Client: What is the target, and where does the binder sit?

Consultant: It is a DUF6973 domain-containing protein from Flavobacteriaceae, possibly just one domain of it. The modelled site is a mostly helical surface. All structures and binding effects here are predicted by computation rather than measured in a laboratory.

Client: The target sequence is: MSVSNQHYGRSHYKNGPANAFRHAFWNYLIAKKCHLISKNKVRALIWSEKITDWHEEAFQNRELARKMDLHNNEVGRFIFLKYSSYAKNEVINILKQMTRASSKVDSNSNFANFKNKLVHIIDE

The starting nanobody is: EVQLVESGGGLVQPGRSLTLSCAASGFTKILYIMGWYRQAPGKQRELVAAIILGFESTADSVKGRFTISRDNAKNSIYLQMNSLRPEDTALYYCAAADMDSIRNYWGQGTQVTVSS

Predicted structure:
């Protein structure tokens, strides 16, 4: 069971804030692992972006959902950079707060307005 | 010299299980990105499950039924397929990607057929 399922239940998973948490936290973990292997933060960012972009292309989504997922992936890499010295549980708490503040977006949204902030598309 | 060799495919009845194996050889580095793809007749090849730096992901269509695993000592990955359905019928490919290039390497595939 993924860490995101521990913190956000199944009923909130698709394209909502729980999905935003999953993408950001997954990217944070990937970037940390890439850093352990490369011992270079810039290379870790490059590797983790390529890996998670590949994953998003492989699990095809509609255009808006793909934009959202790529955006939240980038937020996770930002969290890796900003909080690289923090314990994992501290980062989880930070991401939980960011998830609560996640902004709803649609096809007209300018994603640059949400730099380093989580976004979602489900409004139920 | 780079080879991915799949095994474990076959014909099975709905509801049964299969385990696919993939052995990698000829690589000079640790393969941190490996996965399983499938292609049904008339459909695009789709990623089913991947293991990336020890983190596992699976496609929504097989979540809860399929599990990917890796033997870190052997450059081998496995796909445990439970509760098989006719729509799982496909040619299953092992794939690996180089961390620096993200170029995919492919096996020849192993056929899985789920039929009464």
């Amino acid at each position: 069971m993924s860490v995101s399922n521990q913190h956000y239940g199944r009923s909130h998973y698709k394209n909502g804030p729980a999905n935003a948490f999953r993408h950001a936290f997954w990217n944070y973990l990937i970037a940390k692992k890439c850093h352990l292997i490369s011992k270079n933060k810039v290379r870790a960012l490059i590797w983790s972006e390529k890996i998670t972009d590949w994953h998003e292309e492989a699990f095809q989504n509609r255009e808006l959902a793909r934009k959202m997922d790529l955006h939240n992936n980038e937020v996770g890499r930002f969290i890796f950079l900003k909080y690289s010295s923090y314990a994992k549980n501290e980062v989880i708490n930070i991401l939980k707060q960011m998830t609560r503040a996640s902004s709803k977006v649609d096809s007209n949204s300018n994603f640059a307005n949400f730099k380093n902030k989580l976004v979602h598309i489900i409004d139920e | 010299e780079v080879q991915l060799v799949e095994s474990g495919g076959g014909l099975v009845q709905p509801g049964r299980s299969l385990t696919l194996s993939c052995a990698a050889s000829g690589f000079t580095k640790i393969l941190y990105i490996m996965g399983w793809y499938r292609q049904a007749p008339g459909k695009q090849r789709e990623l089913v499950a991947a293991i990336i730096l020890g983190f596992e992901s699976t496609a929504d269509s097989v979540k809860g039924r399929f599990t990917i695993s890796r033997d870190n000592a052997k450059n081998s990955i496995y796909l445990q397929m439970n509760s098989l359905r006719p729509e799982d019928t496909a040619l299953y490919y092992c794939a690996a990607a180089d961390m620096d290039s993200i170029r995919n390497y492919w096996g020849q595939g192993t056929q899985v057929t789920v039929s009464s």

Numbering runs sequentially along each chain, without an antibody scheme. Each trial changes the best binder so far, the incumbent. What does L53W, in CDR2, do?

Consultant: The starting design has no reliable pose, so L53 has no assignable contacts. The variant is predicted to bind more weakly. It cannot be placed reliably either, which leaves the loss unexplained.

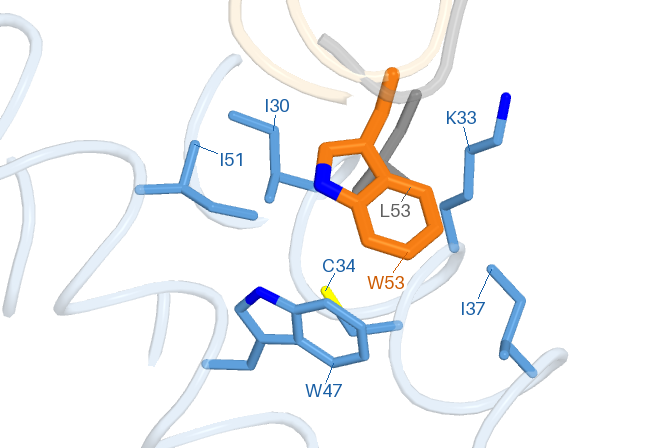
L53W near target I30, K33, W47 and I51, with the old side chain gray, the new one orange and target residues blue. Dashes in these pictures mark polar contacts in a single prediction; a bond that most other predictions lack is treated as absent in the text.

Client: And L53Q, a polar residue at the same position?

Consultant: Against the same starting leucine, predicted affinity falls. The pose remains uncertain, though the two trials suggest that leucine suits this position better than a bulky ring or an amide.

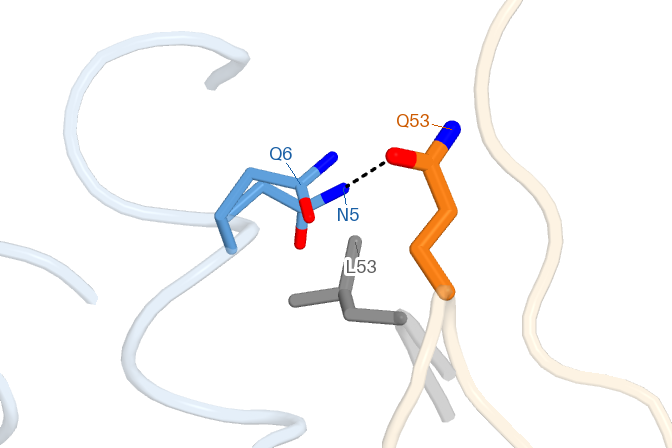
L53Q near target N5 and Q6, with the old binder laid onto the new pose.

Client: What about A59Y in CDR2 with M99F in CDR3?

Consultant: Neither original residue has known partners. The pair is computed to be unfavorable. Two added aromatic rings still yield no dependable pose, and their effects cannot be separated.

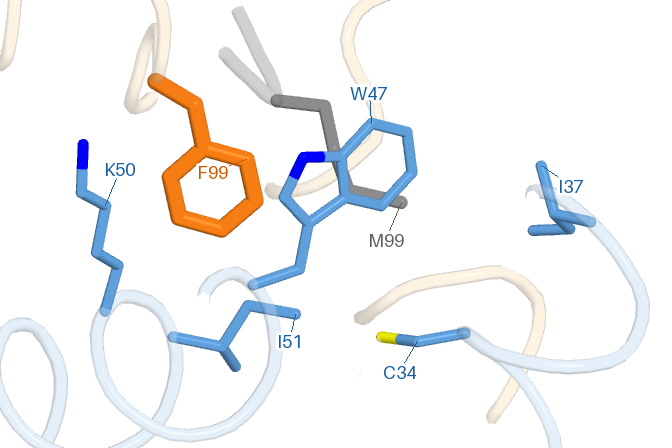
M99F with target W47, K50 and I51.

Client: How do F55H in CDR2 and N104P in CDR3 fare?

Consultant: Again the original contacts are unknown. Predicted affinity falls, and the pose stays unresolved. Histidine is more polar than phenylalanine and proline restricts the backbone, so either could be responsible.

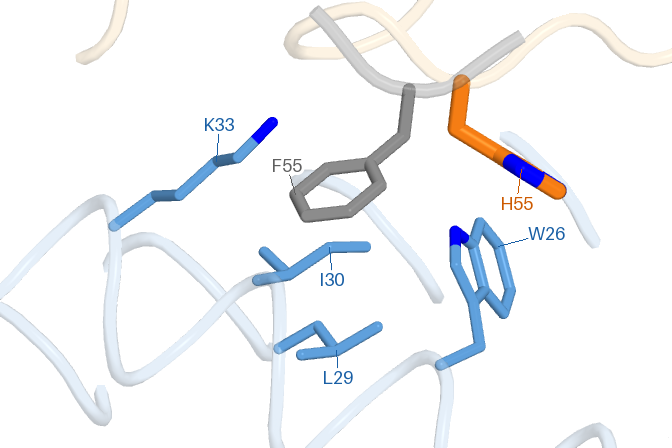
F55H with target W26, L29, I30 and K33.

Client: What happens with A97Y, in CDR3?

Consultant: A97 has no assignable partners. The variant is predicted to bind more tightly and becomes the incumbent. A credible pose now appears, although Y97 only grazes target K50. That contact hardly explains the gain; the larger side chain may help shape the loop.

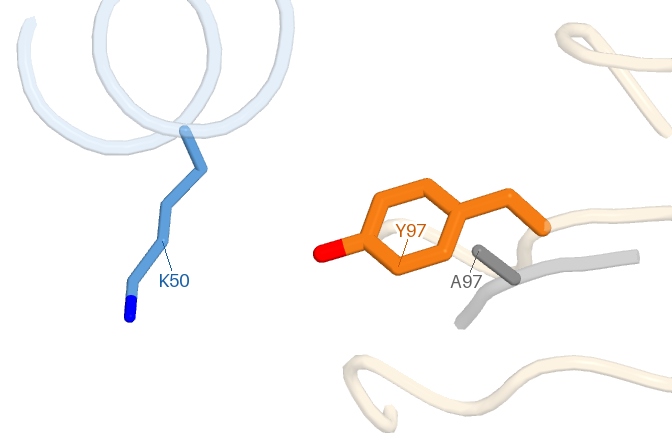
A97Y with target K50.

Client: From there, what about F55V with Y97Q?

Consultant: Binder F55 rests against target L29, I30 and K33, while Y97 brushes target K50. Predicted affinity falls sharply, and the pose is no longer reliable. Both changes remove a ring, so the cause could be lost hydrophobic packing, lost loop support or both.

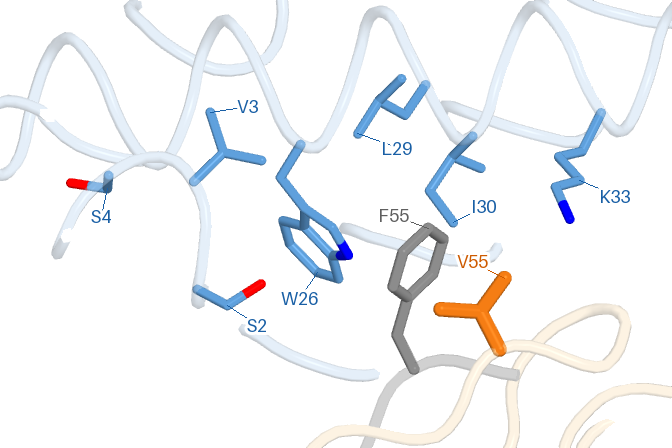
F55V with target W26, L29, I30 and K33.

Client: And T58Y, in CDR2, with M99V?

Consultant: Binder T58 lightly touches target F59, and M99 lies against target W47 and I51. The modelled interface improves, and both changes are carried forward. Y58 still only skims F59, whereas V99 keeps methionine's partners and adds target K50. Binder Y32, L53 and F55 gain contacts with target W47, I51 and M1 respectively, while binder L47, S57 and A59 lose some packing. Compact, hydrophobic valine may fit the helix better, but this trial does not isolate it.

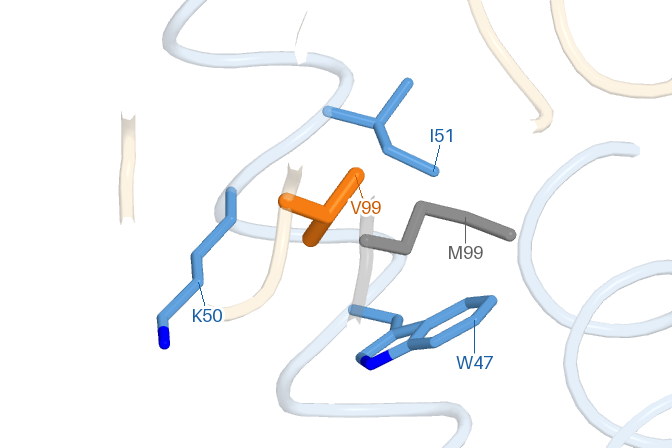
M99V with target W47, K50 and I51.

Client: What do L53A and F55Y do together?

Consultant: Binder L53 meets target I30, K33 and I51, and F55 covers target M1, L29, I30 and K33. The pair is computed to be strongly unfavorable, with no trustworthy pose. Alanine removes most of a nonpolar side chain, and tyrosine brings a hydroxyl to a largely greasy patch. Either might disrupt the packing.

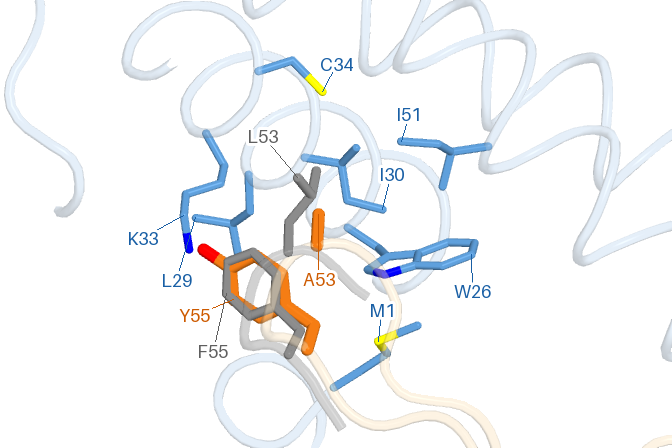
L53A and F55Y with target M1, L29, I30, K33 and I51.

Client: How about Y97L with V99T?

Consultant: In the incumbent, Y97 now leans on target W54, and V99 on target W47, K50 and I51. The variant is predicted to bind far more weakly and cannot be placed with confidence. Leucine lacks a flat ring to offer tryptophan, while threonine keeps valine's shape but trades a methyl for a hydroxyl, which is costly to bury. Both are plausible causes.

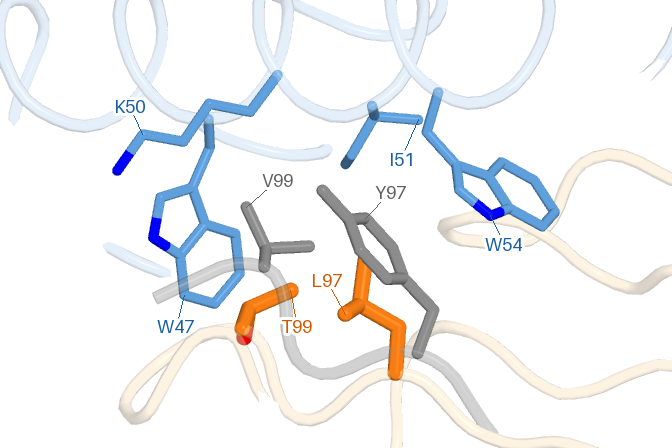
Y97L and V99T with target W47, K50, I51 and W54, the variant laid onto the earlier design's pose.

Client: What about I52M and E56H, both in CDR2?

Consultant: Binder I52 nestles against target W26, W54 and H55; E56 has no persistent partner. The modelled interface deteriorates. M52 reaches the same rings, and H56 stays unengaged. Binder L47 and A50 gain contact with target W54 as F55 loses target M1. These contacts do not explain the result, though branched isoleucine may fit the rings better than flexible methionine.

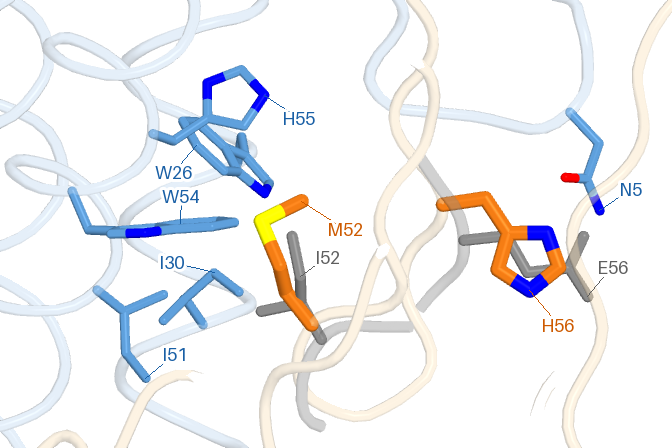
I52M and E56H with target W26, W54 and H55.

Client: And Y32M, in CDR1, with Y58I?

Consultant: Binder Y32 contacts target I37 and W47, and Y58 just reaches target F59. Predicted affinity is essentially unchanged, so the incumbent stays. M32 keeps only W47, and I58 still grazes F59. Binder L47 and A50 pick up target W54, while L53 and F55 lose some packing. Neither tyrosine seems essential.

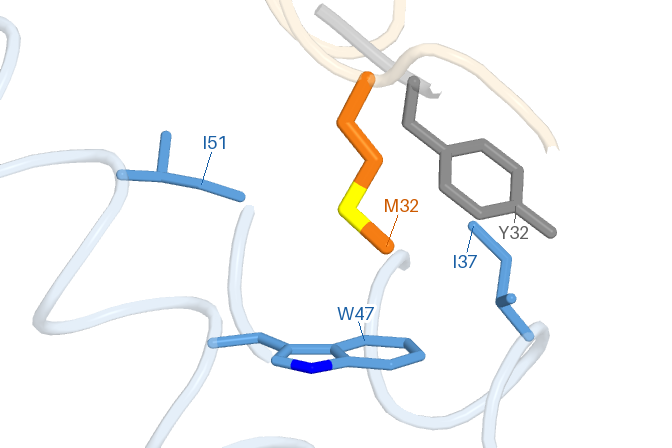
Y32M with target I37, W47 and I51.

Client: What happens with Y32I plus A50K, in CDR2?

Consultant: Binder Y32 lies against target I37 and W47, and A50 sits at the edge of target W54. Predicted affinity falls steeply, and no reliable pose remains. Since position 32 appears to tolerate methionine, a long, charged lysine crowding W54 is the likelier cause, but isoleucine's branching could also matter.

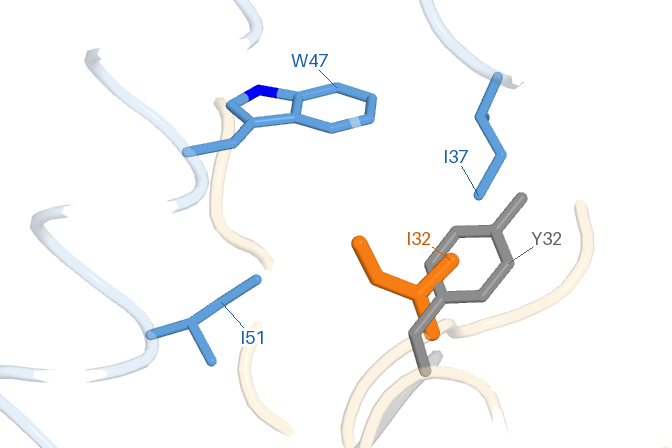
Y32I with target I37, W47 and I51.

Client: What does E56T do alone?

Consultant: Binder E56 makes no lasting target contact. The change is computed to be about neutral and is not kept. T56 is equally unengaged; binder S57 gains packing with target H55, and F55 loses target M1. The negative charge here appears dispensable.

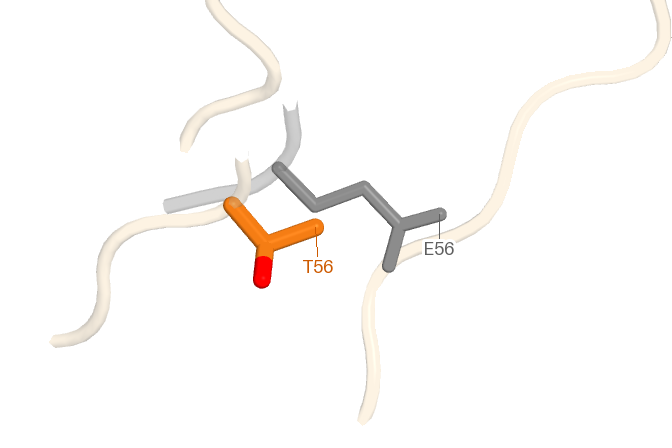
E56T, with no target residue close enough to be drawn.

Client: How do K29S in CDR1 and I102S in CDR3 fare?

Consultant: Binder K29 has no stable partner, and I102 only brushes target K50. Predicted affinity rises, making this the incumbent. The serines engage no more than their predecessors, but other contacts rearrange. Binder I30 and L31 settle onto target W47, and binder A50 onto target W54. Meanwhile, binder Y32 leaves target I37 and W47, and L53 leaves target I51. Smaller side chains may let the loops seat differently, though neither change can be credited alone.

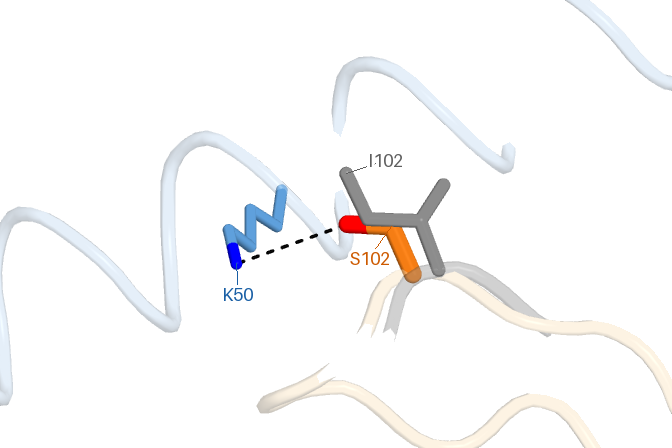
I102S with target K50.

Client: What about L31I in CDR1 with D100E in CDR3?

Consultant: Binder L31 touches target W47. Binder D100 forms a salt bridge with target R43, both packs against and hydrogen-bonds to W47, and has a backbone hydrogen bond with target K50. The variant is predicted to bind more weakly. E100 preserves all those interactions, but I31 loses steady contact. Binder I30 leaves W47 and A50 leaves target W54, as Y32 returns to target I37 and W47. Disturbed CDR1 packing is a likely cost, and either change could cause it.

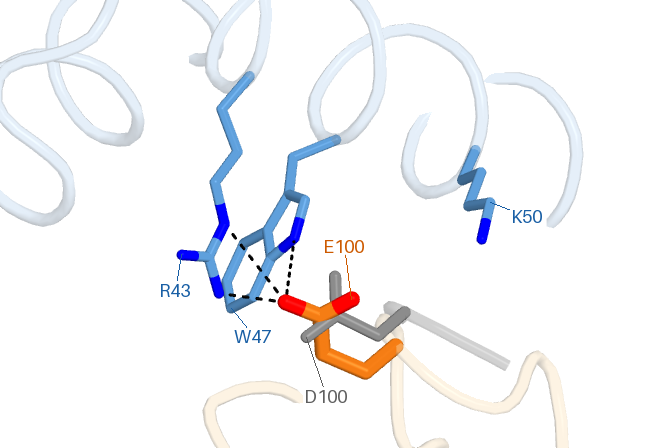
D100E with target R43, W47 and K50.

Client: And I33T, in CDR1, with I52L?

Consultant: Binder I33 presses on target I51 and W54, and I52 on target W26, W54 and H55. The pair is computed to be unfavorable. T33 scarcely reaches its partners, while L52 keeps the rings and adds I51. Binder S57 gains packing and N104 hydrogen-bonds to W54, but D100 loses its salt bridge to target R43. The added contacts apparently do not offset that loss and the thinner hydrophobic cover at position 33.

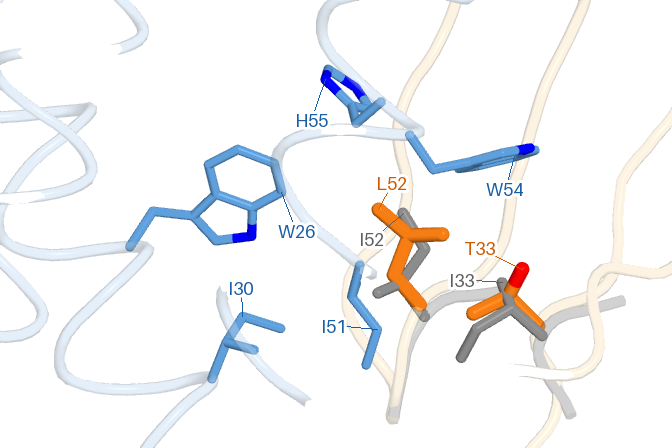
I33T and I52L with target W26, I51, W54 and H55.

Client: What do Y58W and A59M do?

Consultant: Both original residues lie just within reach of target F59. The modelled interface deteriorates, and the pose shifts. W58 has no consistent contact, M59 meets target H55, and binder I30 and F55 reach target I37. Binder I52 loses target W26 and W54, and L47 loses target A58. The extra bulk may pull the binder off those tryptophans.

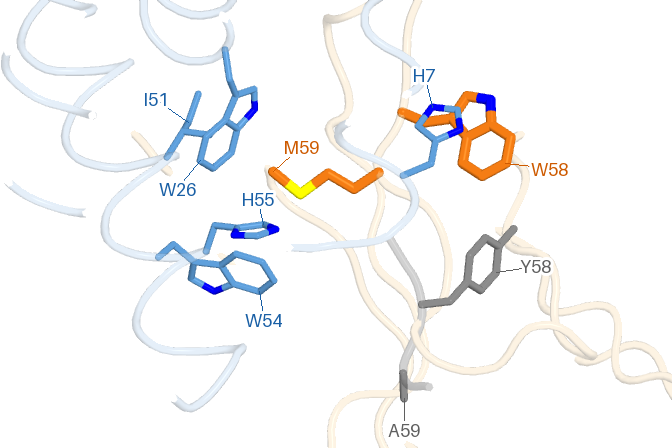
Y58W and A59M with target W26, W54 and H55, the old binder laid onto the new pose.

Client: Which design is best overall?

Consultant: The one carrying K29S, T58Y, A97Y, M99V and I102S. It has a confidently modelled interface and is predicted to bind far more tightly than the start. Its sequence is: EVQLVESGGGLVQPGRSLTLSCAASGFTSILYIMGWYRQAPGKQRELVAAIILGFESYADSVKGRFTISRDNAKNSIYLQMNSLRPEDTALYYCAAYDVDSSRNYWGQGTQVTVSS

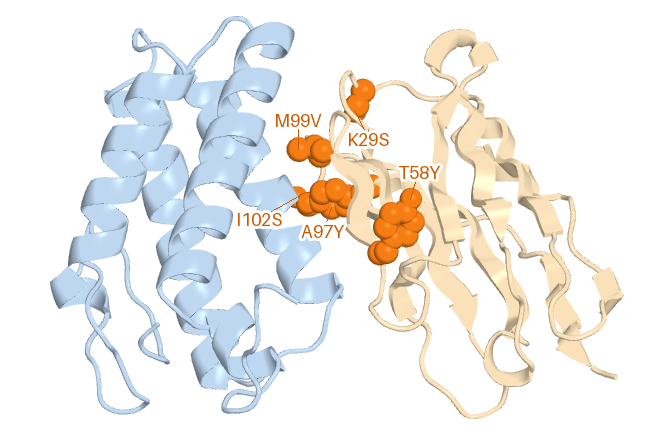
The whole final complex, with the target pale blue, the binder pale orange and side chains that differ from the start as orange spheres.

Client: So what does this target want from a binder?

Consultant: The predictions favor closely fitted hydrophobic side chains over its helices. Binder I30, L31 and V99 cover target W47, and binder I33, A50, I52 and Y97 surround target W54. Binder L53 and F55 share target I30 and K33, a lysine whose hydrocarbon stem can support packing, and F55 extends to target W26 and L29. The binder's framework L47 covers target A58 and F59. Polar contacts complete the fit: an acidic residue at binder position 100 pairs with target R43 and W47, and binder S57 hydrogen-bonds to target H55.

On the binder, the predictions favor tyrosine at 97 and leucine at 53, each supported by single changes. Paired changes point less firmly to phenylalanine at 55, valine at 99, isoleucine at 33 and 52, leucine at 31, and small residues at 29, 50 and 102. Positions 32, 56 and 58 allow some variation. The predictions argue against polar or charged substitutions in the hydrophobic patches, and against enlarging 58 and 59 together.